The binder covers a loop-rich surface of a Cyclophilin TM1367-like domain-containing protein from Pseudomonadota, where prolines and other nonpolar residues lie among acidic side chains, bordered by short stretches of strand and helix. The binder is an antibody Fv, numbered sequentially along each chain. Its residues are marked heavy or light, and all others belong to the target. Every structure and every shift in binding described here comes from computation, not experiment.

Target sequence: MRKLKISVGKVHLEVELLDTPTADAIYAAAPFESRAATWDGEVYFTIPVKAEREADARAVVELGELAYRVEGEAVVIAFAPTPASVGDEIRLAAPENIWAKGPVEPHAMLKIEPGELVKVEPVSA

Starting design: VH: EVQLVESGGGLVQPKGSLKLSCAASGFPSFPPSMNWVRQAPGKGLEWVARIIKLKGESATYYADSVKDRFTISRDDSQSMLYLQMNNLKTEDTAMYYCVRLGVLGSDDNVGLVLDYWGQGTLVTVSA VL: DIQMTQSTSSLSASLGDRVTISCRASQDINNELNWYQQKPDGTVKVLIYYASSLQSGVPSRFSGSGSGTDYSLTISNLEQEDIATYFCQQYYDKVYTFGGGTKLEIK

Folding the sequences together gives this model.
Amino acid sequence: MRKLKISVGKVHLEVELLDTPTADAIYAAAPFESRAATWDGEVYFTIPVKAEREADARAVVELGELAYRVEGEAVVIAFAPTPASVGDEIRLAAPENIWAKGPVEPHAMLKIEPGELVKVEPVSA
Amino acid sequence: EVQLVESGGGLVQPKGSLKLSCAASGFPSFPPSMNWVRQAPGKGLEWVARIIKLKGESATYYADSVKDRFTISRDDSQSMLYLQMNNLKTEDTAMYYCVRLGVLGSDDNVGLVLDYWGQGTLVTVSA
Amino acid sequence: DIQMTQSTSSLSASLGDRVTISCRASQDINNELNWYQQKPDGTVKVLIYYASSLQSGVPSRFSGSGSGTDYSLTISNLEQEDIATYFCQQYYDKVYTFGGGTKLEIK
């Protein structure tokens, strides 16, 4: 299973890549850097990857799933209900490609400030 | 039709306390991100506090002017938002609005906006 | 807290004019700025979100521009119904702030 290390400021997580075209493209582009942005319930950052919307893109995700926003060319890590959510669901603004899974901890994500440095790096096999 | 209805305003002396309530109805569920915004007579809008739903708990944020004196809370089972105001000062005199944070926009230009406002409840802090 | 400064507190213009209302943030807010209109009766609605995106149902004579720390709301072809106070507001930080407001009057 392919893995990437994602660092956002002091927050670090190791994610396992799914077998998808988006995951392939992100793995091929690593390593790279970016800057974090935040929404209520989301952390996101632009990446140097252009990928098309996949047939199984989803707007409602589970905690720990990482998405790729096609129009924003960004990784999205949703960790709590967002302003788009109904009930306790974690809902993105639009259906997005799910490309990886990892141990997303909501309180750690909540402490991320806008503008923090993001690093995405391969994990050595 | 969605509604936000504030209550609990009134006249109170300095250093006193007051608890505001806001009843939400007509939404698919109680909104996960809720705010209090106030406006002193003849003055501009001032954001006061907001509360964000997490799984099993909440995160809260406050303007510096009210930090440590005001407490925002929510009761999802009753669709209620609250603002406990302690150690009140004359500068806290204002109309207090209950406000939802919503999402607007298309795929490229998505924003967070204060989109549904209640009618407000008046708090007067006077000696 | 991020300070939002609207340097003009009050502005007087004629029907048909083009007016521009400025808003300066104390730091870069990455276009995470909204413009609100408060009518004389106290009602508030969003006009512009994400610095330049026009809300549905808002006349196209309203526009937003800017980036970084400097943002503007422009009203072209001013109409009587545009009598209101206009506020910028940032949502870049978890602690939100409004500008002080710019009251627009028709002379």

## Mutant 1: heavy Asp108

With asparagine in place of heavy Asp108, in CDR-H3, predicted binding is essentially unchanged. The aspartate only grazes the target's Glu71, whereas the neutral asparagine rests against Tyr44 and Gly72 and forms hydrogen bonds with both, as well as with Arg69. However, heavy Val110 loses contact with Ala93, and light Glu32 loses its hydrogen bond to Tyr44. The gains and losses may cancel. The starting sequence remains the working design.

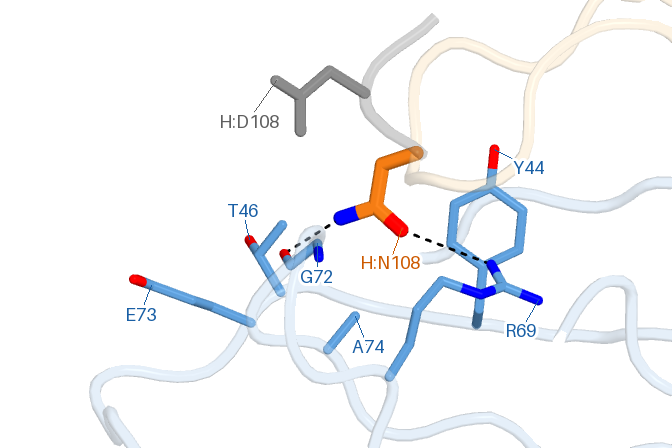
Asparagine (orange) in place of heavy Asp108 (gray, overlaid on the new pose), with target residues including Tyr44, Arg69 and Gly72 in blue. Only one of the repeated predictions is pictured each time, with dashes for its possible hydrogen bonds; the discussion ignores those that don't recur across predictions.

## Mutant 2: heavy Asp107

Glycine in place of heavy Asp107, the adjacent CDR-H3 residue, is predicted to improve binding. The aspartate presses against the target's Glu71, holding two negative charges close together. Glycine has no side chain and only brushes Arg69, Glu71 and Gly72. Relief from charge repulsion probably outweighs the lost packing, though a more flexible backbone could also help. The mutation enters the working design.

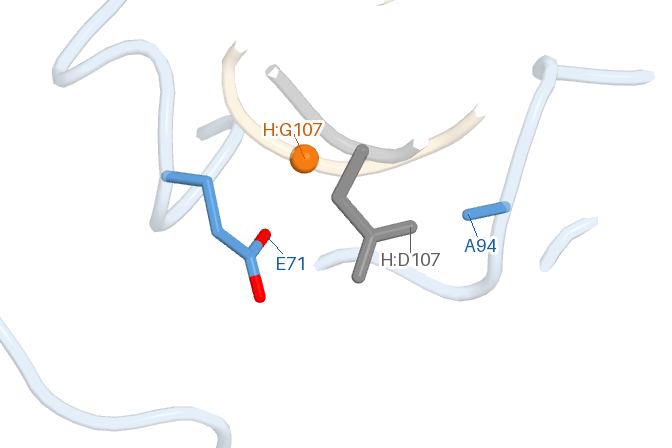
Glycine in place of heavy Asp107, with target Glu71 and Ala94.

## Mutant 3: heavy Pro28

Valine in place of heavy Pro28 makes the antibody far less likely to bind, by the model. This CDR-H1 proline lies against the target's Val86. The mutant yields no reliable bound structure, so its contacts cannot explain the loss. Valine is also nonpolar, which suggests that the proline ring may matter for shaping the loop. Proline stays.

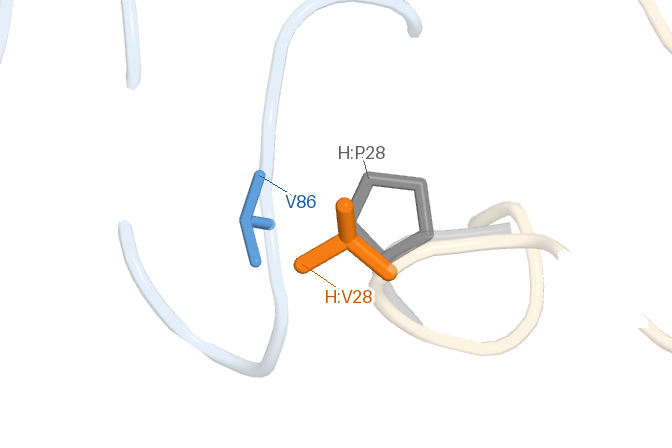
Valine in place of heavy Pro28, overlaid on the earlier pose, with target Val86.

## Mutant 4: heavy Lys55

Predicted binding is improved by leucine in place of heavy Lys55, in CDR-H2. The lysine has no lasting contact with the target, while leucine settles against Pro81. A nonpolar side chain suits the hydrocarbon ring of proline, and burying that surface is a likely source of the gain. Leucine is carried forward.

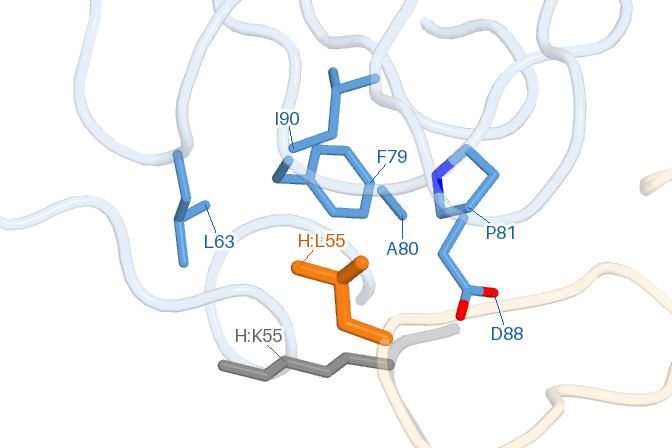
Leucine in place of heavy Lys55, with target residues including Phe79, Pro81 and Ile90.

## Mutant 5: heavy Ile52

Phenylalanine in place of heavy Ile52, also in CDR-H2, makes binding more likely in the model. Isoleucine touches the target's Asp40, and the larger ring keeps that contact while reaching Leu110. Elsewhere, heavy Leu54 now meets Phe79 and light Tyr92 forms a hydrogen bond to the backbone of Gly115, although heavy Ser29 slips off Val86. Fuller coverage of nonpolar surface plausibly explains the improvement. The working design takes on the phenylalanine.

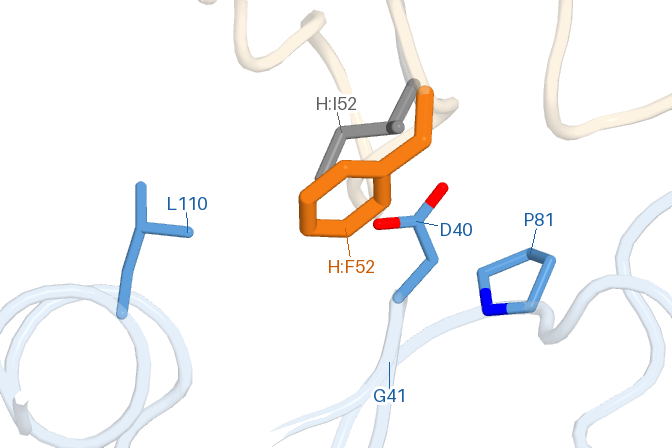
Phenylalanine in place of heavy Ile52, with target Asp40, Gly41, Pro81 and Leu110.

## Mutant 6: heavy Ser33

Histidine in place of heavy Ser33, in CDR-H1, is predicted to impair binding severely. Like serine, it forms a hydrogen bond to the target's Asp40. It also lies against Asp40, Thr82 and Pro83 and bonds to the backbone of Pro81. Heavy Leu54 gains contact with Pro106 and His107, but heavy Pro32 leaves Thr82 and light Tyr92 loses its bond to Gly115.

The contacts alone do not account for so large a drop. The ring may crowd a space suited to a small side chain. Serine is retained.

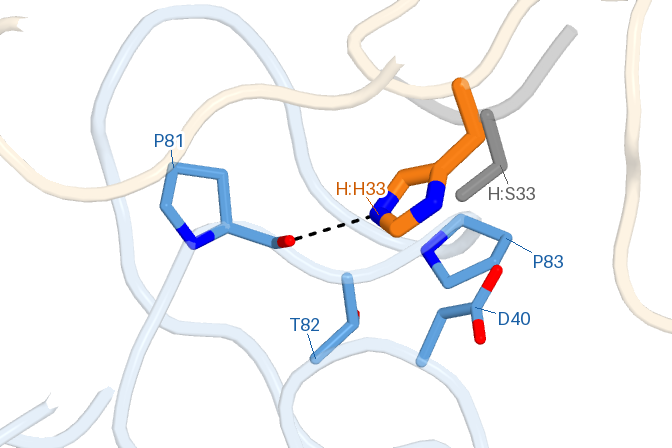
Histidine in place of heavy Ser33, with target Asp40, Pro81, Thr82 and Pro83.

## Mutant 7: heavy Leu112

Methionine in place of heavy Leu112 leaves predicted binding about where it was. At this CDR-H3 position, both side chains sit against the target's Trp39 and Pro83. Being nonpolar and similar in size, they appear to do the same job. The working design keeps leucine.

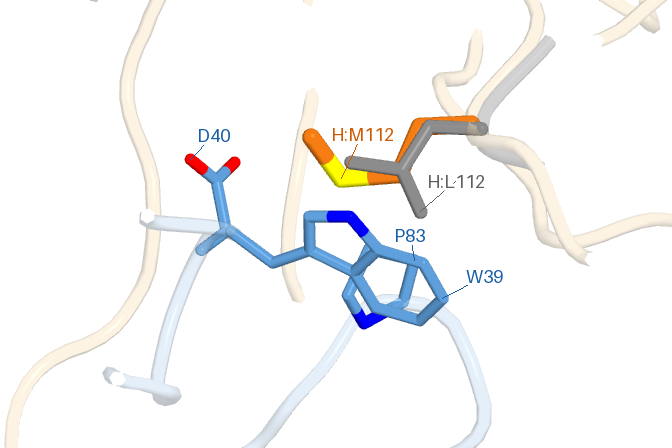
Methionine in place of heavy Leu112, with target Trp39, Asp40 and Pro83.

## Mutant 8: light Tyr96

With lysine in place of light Tyr96, in CDR-L3, predicted binding is greatly reduced. Tyrosine makes only glancing contact with the target's Asp40, and lysine finds no stable partner despite its complementary charge. Heavy Pro32 loses contact with Ser85 and heavy Leu101 with Pro83. An unfavorable pairing of light Asp93 with Glu113 also disappears, without rescuing the mutant. These scattered changes suggest that the tyrosine supports neighboring loops, and it stays.

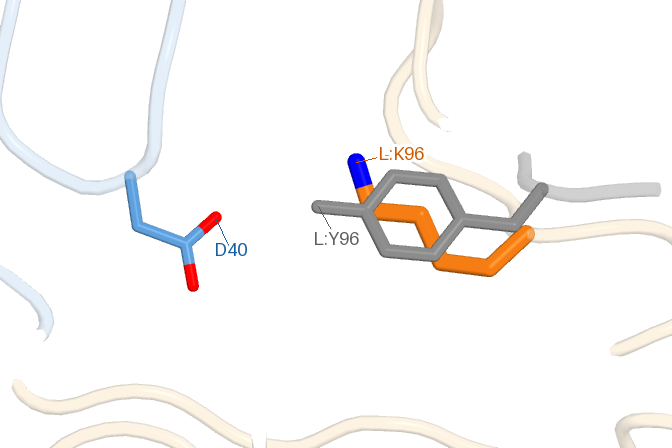
Lysine in place of light Tyr96, with target Asp40.

## Mutant 9: heavy Leu54

Proline in place of heavy Leu54 sharply reduces predicted binding. The leucine, in CDR-H2, makes a nonpolar contact with the target's Phe79. The model cannot place the mutant with confidence, so the cause is uncertain. Proline could both remove that contact and distort the loop by restricting its backbone. The mutation is dropped.

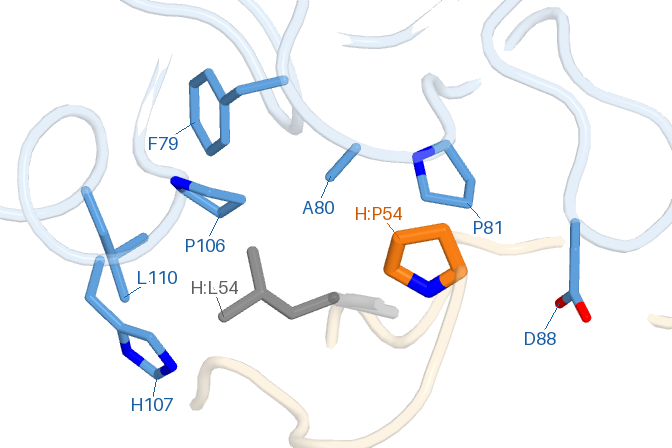
Proline in place of heavy Leu54, overlaid on the earlier pose, with target residues including Phe79, Pro106 and Leu110.

## Mutant 10: heavy Ser29

Threonine in place of heavy Ser29, in CDR-H1, has little effect on predicted binding. It preserves the hydrogen bond to the backbone of the target's Gly87 and adds packing there, while heavy Pro28 loses its contact with Val86. Either small hydroxyl side chain seems adequate. Serine remains in the working design.

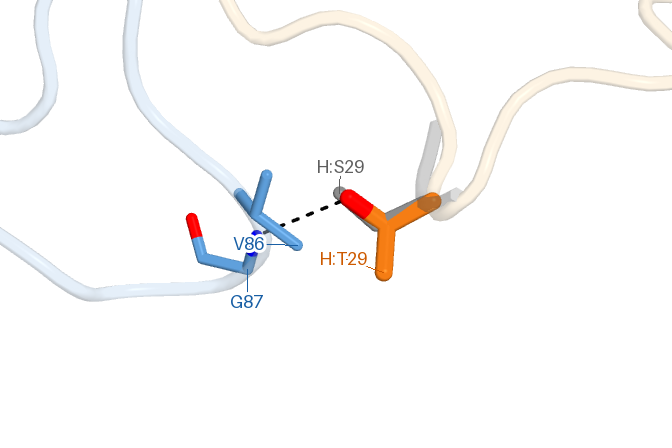
Threonine in place of heavy Ser29, with target Val86 and Gly87.

## Mutant 11: heavy Ser29 again

With phenylalanine in place of heavy Ser29, the model rates binding as much less likely. The ring cannot supply the hydrogen bond to Gly87 and has no consistent target contact. Heavy Phe30 now meets Gly87 and Asp88, and heavy Pro31 meets Pro81, but heavy Pro28 leaves Val86 and heavy Pro32 leaves Pro81 and Thr82. The loop apparently shifts when a bulky group replaces the small hydroxyl anchor that serine and threonine share. This mutation is not kept.

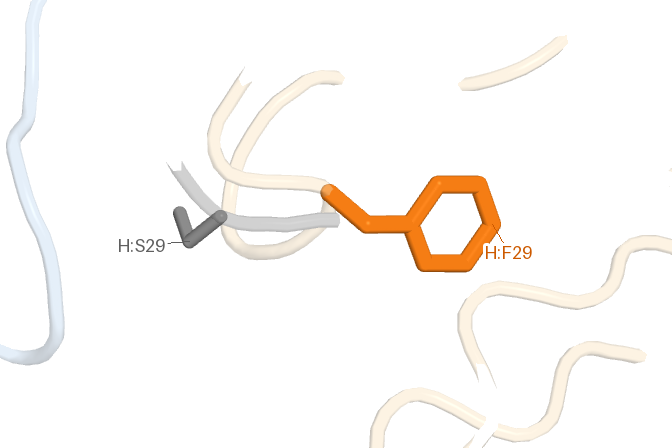
Phenylalanine in place of heavy Ser29, with the earlier binder overlaid on the new pose and no target residue near enough to draw.

## Mutant 12: heavy Leu55

Predicted binding holds roughly steady with tyrosine in place of heavy Leu55. Where leucine touches the target's Pro81, tyrosine reaches Ile90 and Pro106 instead. Exchanging one nonpolar contact for another seems an even trade, and both residues engage surface that the original lysine did not. Leucine stays.

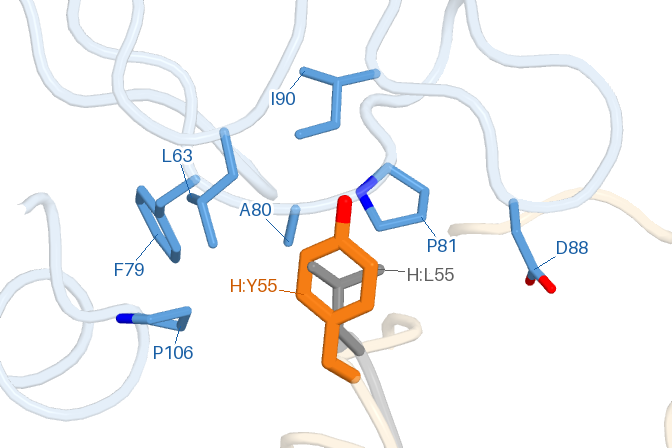
Tyrosine in place of heavy Leu55, with target residues including Pro81, Ile90 and Pro106.

## Mutant 13: heavy Arg50

Asparagine in place of heavy Arg50, in CDR-H2, leaves the antibody about as likely to bind, by the model. Arginine forms a salt bridge with the target's Asp40, whereas asparagine makes no persistent contact. The antibody also adopts a different pose, so the result does not show that the bridge is dispensable in the original arrangement. Arginine is retained.

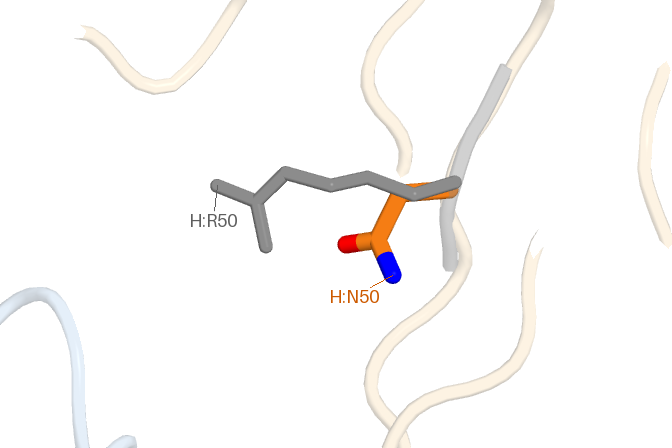
Asparagine in place of heavy Arg50, with the earlier binder overlaid on the new pose and no target residue near enough to draw.

## Mutant 14: heavy Asp108 again

With proline in place of heavy Asp108, predicted binding is about the same. Both residues rest against the target's Glu71. Aspartate, asparagine and proline all fare alike here, suggesting that charge matters less than at heavy position 107. The working design keeps aspartate.

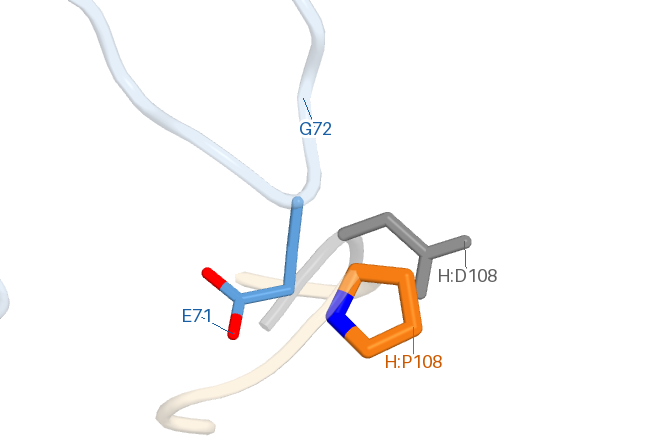
Proline in place of heavy Asp108, with target Glu71 and Gly72.

## The resulting design

The best design overall carries phenylalanine in place of heavy Ile52, leucine in place of heavy Lys55 and glycine in place of heavy Asp107. Its predicted binding is greatly improved over the start, and its interface is modelled with confidence.

Final sequence: VH: EVQLVESGGGLVQPKGSLKLSCAASGFPSFPPSMNWVRQAPGKGLEWVARIFKLLGESATYYADSVKDRFTISRDDSQSMLYLQMNNLKTEDTAMYYCVRLGVLGSGDNVGLVLDYWGQGTLVTVSA VL: DIQMTQSTSSLSASLGDRVTISCRASQDINNELNWYQQKPDGTVKVLIYYASSLQSGVPSRFSGSGSGTDYSLTISNLEQEDIATYFCQQYYDKVYTFGGGTKLEIK

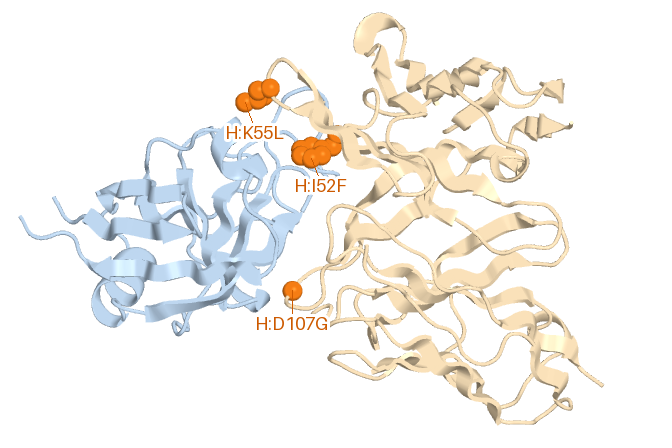
The whole final complex, with the target in pale blue, the binder in pale orange and the side chains that differ from the start as orange spheres.

## What this target wants

The predictions favor nonpolar coverage of the target's Phe79, Pro81 and Leu110 by CDR-H2, with phenylalanine at heavy 52, leucine at heavy 54, and leucine or tyrosine at heavy 55. CDR-H3 covers Trp39 and Pro83 through heavy Leu101, Val103, Val110 and Leu112, the last of which tolerates methionine. In CDR-H1, they favor proline at heavy 28, serine or threonine at heavy 29 to bond with Gly87, and a compact serine at heavy 33 beside Asp40.

Polar contacts complete the modelled interface. Heavy Arg50 pairs with Asp40 and may help set the pose. Heavy Lys53 pairs with Asp88, heavy Glu57 bonds to His107, light Glu32 to Tyr44, and light Tyr92 and Lys94 to the target backbone, though these remain untested by mutation.

The predictions argue against aspartate at heavy 107 beside Glu71, bulky rings at heavy 29 or 33, valine at heavy 28, proline at heavy 54 and lysine at light 96. Extra contacts do not guarantee better predicted binding, and a residue that scarcely reaches the target, such as light Tyr96, can still be worth preserving.